# Side-chain swaps in a nanobody against bacterial 6,7-dimethyl-8-ribityllumazine synthase

Target sequence: MSRFLIVEARFYDHLNDMLVAGARAALTAAGHQVDVITVPGALEIPGAIALADGAGDYDGYVGIGVVIRGETYHFEIVAGESARGIMALTMDGIAIGNGILTVENEQQALVRADPAQKDKGGEAAKAAIALLKLRERFGA

Starting nanobody (binder), numbered sequentially: QVQLQESGGGLVQAGGSLRLSCAVSGITISTYTMYWYRQAPGKQRELVAIILKNGKTAYADSAKGRFTISRDNTKNTVYLQMDNLKPEDTAVYYCNAFSKRNDYWGQGTQVTVSS

Structure prediction before any mutation:
């Protein structure tokens, strides 16, 4: 049994509810405990994970959010830098599943968030579990 | 004092139906994601069904087309209608309420499906 932290940014409450439900379902089925915290935006997710991991209370993480393209360059910055931040942390050995959707419209987000459809929250949770198992296997 | 009390389990012949109830006190279920899980002896716990705060549902592949999760917010109760039951559905069924900081479980109700 391990402890996982879901770090979420909730611009789209109903979509986040779907992603969190799917992620939590996968983690709970695997026998893990799950806490959730909310941060202001997707750009804060990597930093919050780094802070939480530094405190030592969690074994793995799932980042959850929905970023839908608008009319400005803001979408590219949020999508790109949040993913880059998560990648950097995983390369330091932190077990993180990336469940931040970066999509062109709400319909794309719905299909991906829905636990009955693509269930990207559940997939991110499974990725976090897989990384934690690898970290344990390699002695980290 | 949060309590989740499952009922409606029992022995049923294959092909039969059961309706499980989860009566909840101490919290308001409309503010929680509600789940049904099951666990057979010697097996890993598995998801059966989800009902989200907004009423949207999802099912494990093993339950699709046969099981229906629902809720009655006025009675603060969640249901699992199980139709066309099979011996492999034999398990203890658990009701679970999850929100951000809270994770509440029932004691479980046994469902046994005879061939």

All structures and binding effects below came from computational prediction, not laboratory measurement.

## F98I

Binder F98, in CDR3, packed against target R24 and V36. The isoleucine variant's predicted interface was far worse than that of the starting template. No reliable binding geometry emerged, suggesting that a smaller, branched side chain could not replace the flat ring.

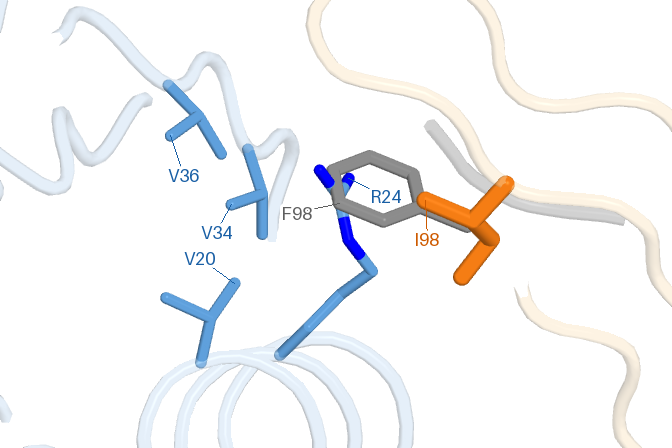
F98I near target V20, R24, V34 and V36, with the old side chain gray, the new one orange and target residues blue. Dashes in these pictures mark polar contacts in a single prediction; the text goes by what most predictions agree on, which may be fewer bonds.

## K56Y and F98Y

In CDR2, K56 formed a salt bridge with target D114, while F98 lay against target R24 and V36. Predicted binding held steady, and the template was retained. Y56 hydrogen-bonded to D114 and reached target M18. Y98 preserved the ring's contacts, consistent with an aromatic preference there.

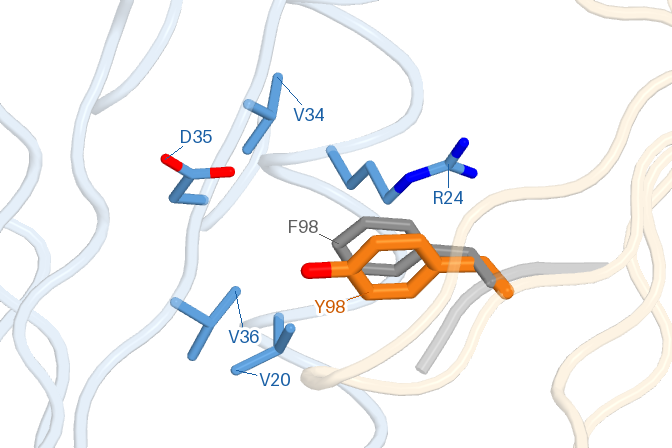
F98Y beside target V20, R24, V34, D35 and V36.

## K56Y and K100T

K56 paired with target D114, and K100 in CDR3 touched target V36 and hydrogen-bonded to T38. The predicted effect was strongly detrimental. Y56 made the same contacts as before, but T100 only grazed the target. Shortening the lysine was the likelier cause, although that swap was not tested alone.

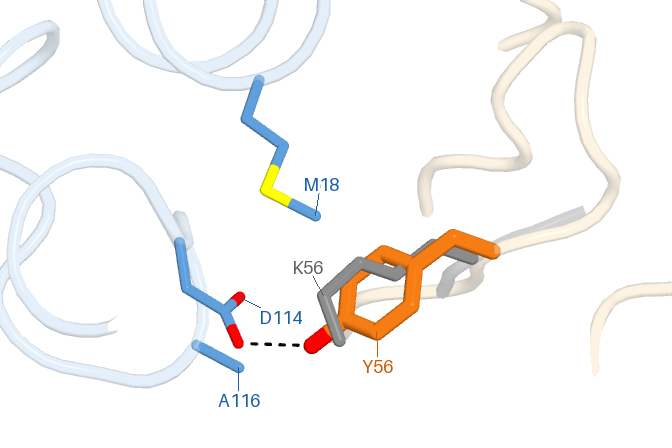
K56Y beside target M18, D114 and A116.

## K56V

This swap replaced only the lysine paired with target D114. The modelled interface was worse than the template's. V56 touched target M18 but offered no polar group to D114, which may have contributed.

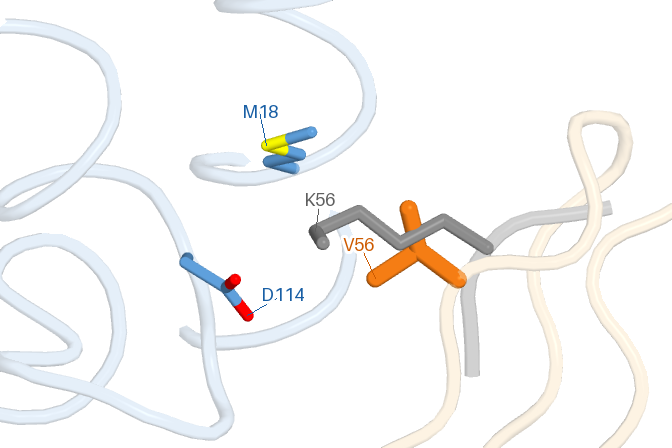
K56V beside target M18 and D114.

## T33V

T33, in CDR1, lay just within reach of target A21. Predicted binding worsened. The similarly sized valine was equally marginal, while binder L52 lost contact with target D17. The local contacts gave no clear explanation.

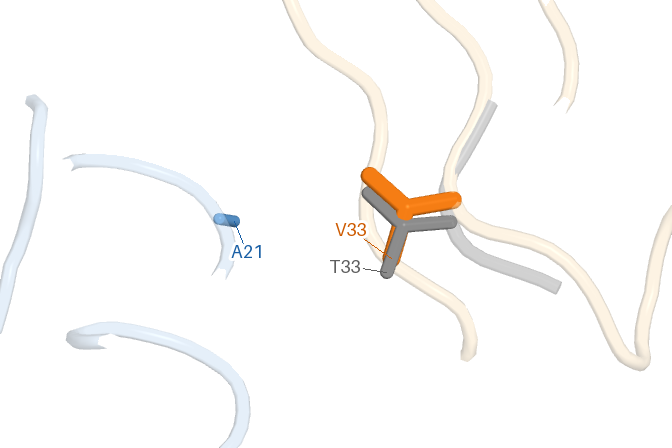
T33V beside target A21.

## N54Q and K56N

N54, in CDR2, skimmed target H14, and K56 bridged to target D114. The computed effect was neutral, leaving the template unchanged. The longer Q54 packed on H14, whereas N56 lost D114 and only brushed target M18. The gain may have offset the loss.

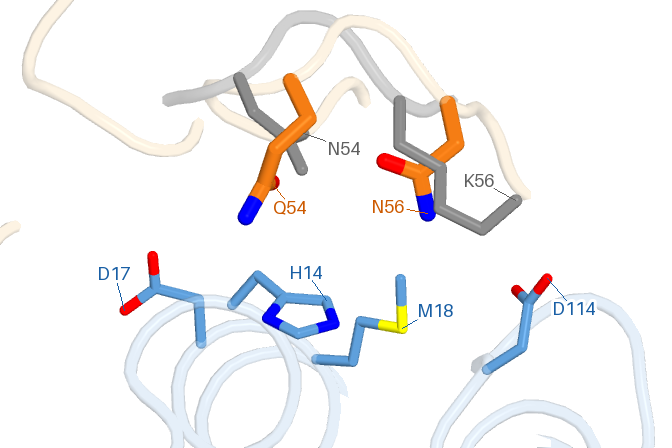
K56N and N54Q near target H14, D17, M18 and D114.

## K100Y

K100 rested on target V36 and hydrogen-bonded to T38. With tyrosine, the predicted interface was far worse than the template's. The binder could not be placed with confidence, perhaps because a rigid ring did not fit where a flexible chain had.

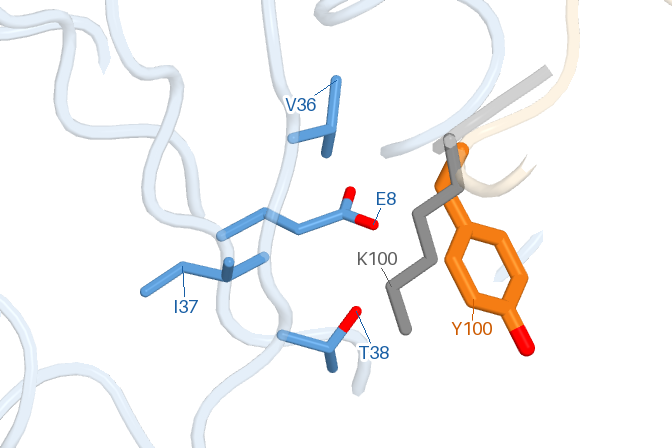
K100Y near target E8, V36, I37 and T38.

## L52F, A58S and K100T

In CDR2, L52 covered target D17, M18 and A21, and A58 touched target P115 and A116. K100 met target V36 and T38. Predicted binding improved, and this variant became the template.

F52 kept leucine's contacts and added P115, S58 sat loosely by the target loop, and T100 packed on target R10. Binder Y35 exchanged its hydrogen bond to the target A21 backbone for one to R24. The larger ring plausibly filled more space, but no swap could be credited individually.

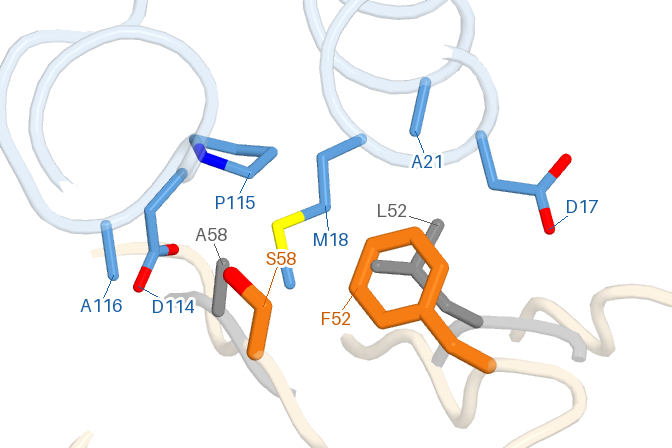
L52F and A58S near target D17, M18, A21, D114, P115 and A116.

## Y35D and S58T

Y35, in CDR1, packed on target A21 and R24 and hydrogen-bonded to the latter. S58 grazed the target's D114–A116 loop. The predicted effect was neutral, and neither swap was kept. D35 traded ring packing for a salt bridge with R24, apparently without net benefit, while T58 leaned on P115 and A116.

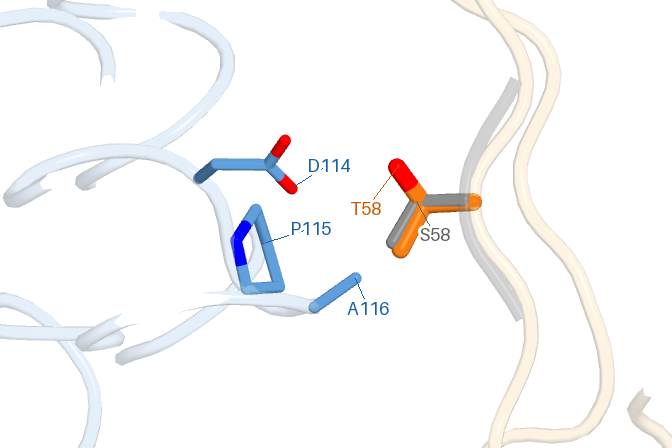
S58T beside target D114, P115 and A116.

## N54K and N96E

N54 lay at the edge of target H14, and N96 in CDR3 hydrogen-bonded to target R24. The modelled interface was worse than the template's. K54 packed on H14 and E96 formed a salt bridge with R24, so the contacts did not explain the decline. One possibility was repulsion from binder D103, already paired with that arginine.

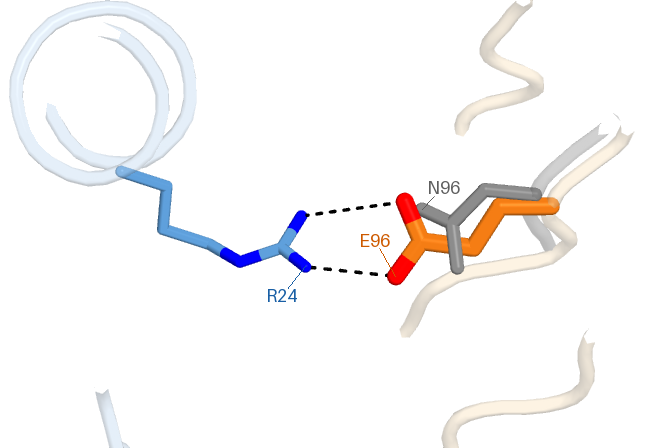
N96E beside target R24.

## K56Y

In the current template, K56 touched target M18 and formed a salt bridge with D114. Predicted binding improved, and the swap was carried forward. Y56 packed on both residues and hydrogen-bonded to D114, while binder S58 gained hydrogen bonds to D114 and the target A116 backbone. Tyrosine probably suited this site by combining a ring for methionine with a hydroxyl for aspartate.

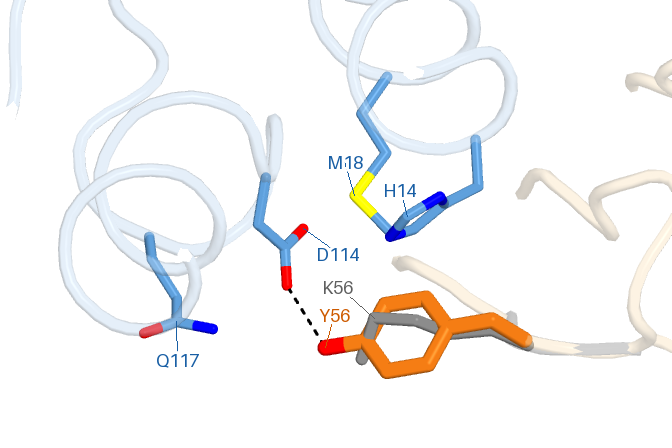
K56Y near target H14, M18, D114 and Q117.

## T31D, F52L and T100K

T31, in CDR1, had no persistent contact, F52 covered target D17, M18 and A21, and T100 now only skirted the target. The computed effect was strongly detrimental. D31 made no lasting contact, L52 touched target H14 but lost A21, and K100 did not recover its original hydrogen bond. Binder Y35 and K53 also lost polar contacts. The two reversions may have unsettled the interface, though a cost from D31 could not be excluded.

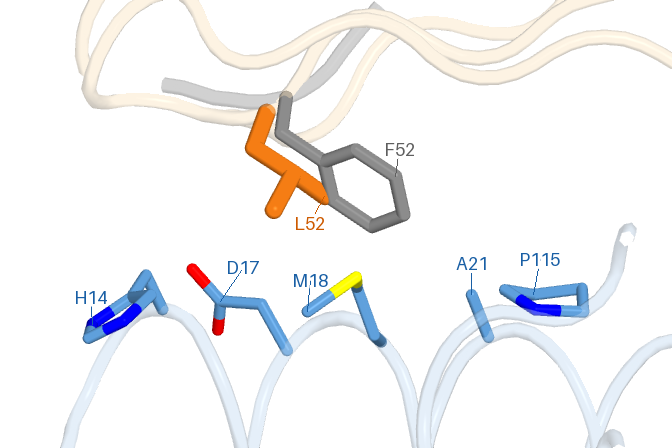
F52L near target H14, D17, M18, A21 and P115.

## S58V

S58 hydrogen-bonded to target D114 and the A116 backbone. The predicted interface roughly matched the template's, and serine stayed. V58 packed on target P115 and A116 instead, suggesting that nonpolar contact could substitute for those bonds.

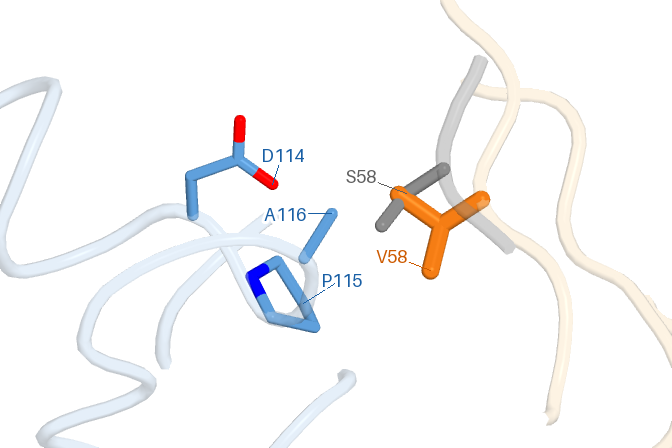
S58V beside target D114, P115 and A116.

## I50V, F52W and D103S

I50 touched target P115, F52 covered target D17, M18 and A21, and D103 formed a salt bridge with target R24. Predicted binding worsened sharply, and no dependable complex was obtained. Reduced packing, an oversized ring or the missing charge could each have been responsible.

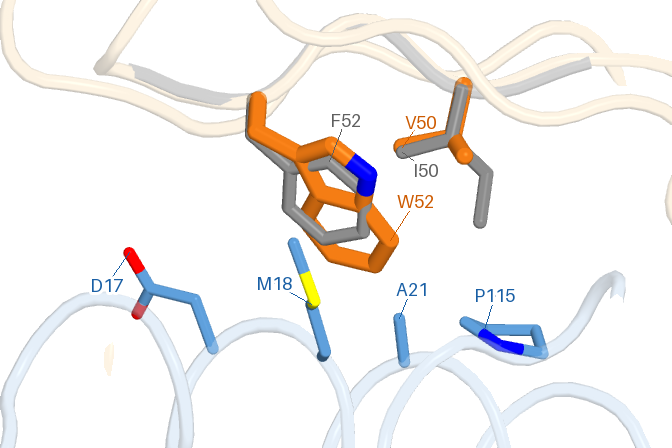
F52W and I50V, overlaid on the template's pose, near target D17, M18, A21 and P115.

## T33V and N102G

T33 now grazed target D17, and N102 in CDR3 had no stable contact. The predicted effect was favorable, and both swaps entered the template. V33 packed on D17, while G102 remained uninvolved. Because T33V alone had hurt the starting design, the gain may have depended on the remodelled CDR2 or on glycine easing the CDR3 backbone.

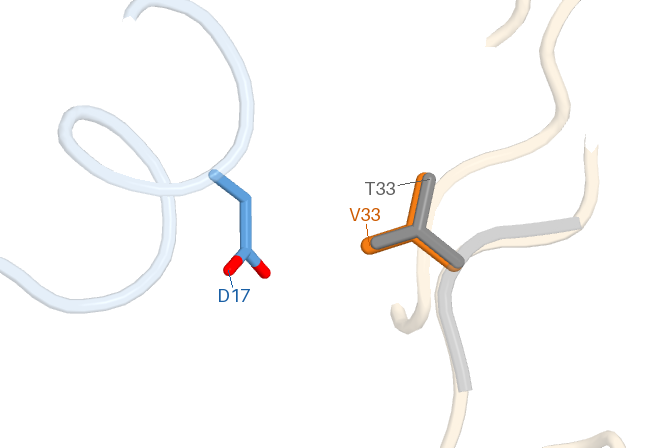
T33V beside target D17.

## S58F

S58 still hydrogen-bonded to target D114 and the A116 backbone. The modelled interface was about equal to the template's, which was retained. F58 lay against target P115 and A116, suggesting room for a ring but no advantage from one.

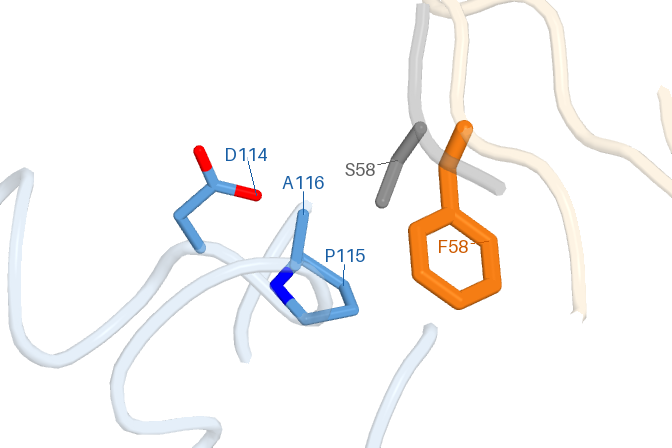
S58F beside target D114, P115 and A116.

## The resulting nanobody

The best design carried T33V, L52F, K56Y, A58S, K100T and N102G. Its interface was confidently modelled, and its predicted binding was far better than at the start.

Sequence: QVQLQESGGGLVQAGGSLRLSCAVSGITISTYVMYWYRQAPGKQRELVAIIFKNGYTSYADSAKGRFTISRDNTKNTVYLQMDNLKPEDTAVYYCNAFSTRGDYWGQGTQVTVSS

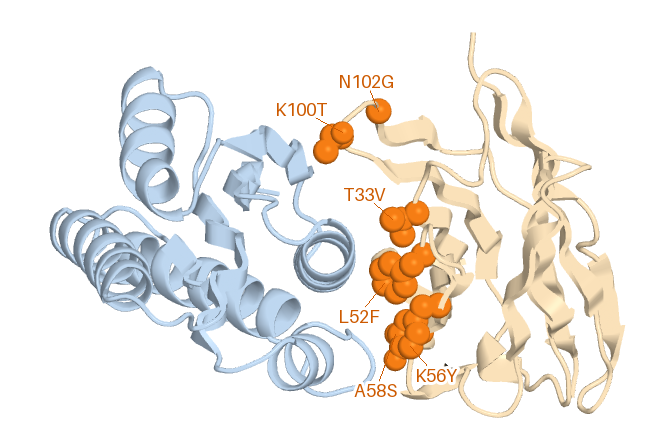
The final complex, with the target pale blue, the binder pale orange and side chains differing from the start as orange spheres.

## What the predictions favored

The interface centered on the target's helical face from D17 to A29. The predictions favored aromatic binder residues there: F52 over target D17, M18 and A21, and phenylalanine or tyrosine at 98 against target R24 and V36. Binder Y35, N96 and D103 supplied polar partners for R24, K53 paired with target D13 and D17, and framework Y37, Q44 and L47 covered target A25, T28 and A29.

Toward the target's D114 loop, tyrosine was preferred at binder position 56 once F52, S58 and T100 were present. Position 58 accepted polar and nonpolar side chains alike. V33 and T100 appeared in improved variants only with particular accompanying swaps.

The predictions argued against isoleucine at 98, tyrosine at 100 and valine at 56, and more tentatively against tryptophan at 52 or removing D103. Extra acidic partners for target R24 brought no predicted gain in the combinations tried.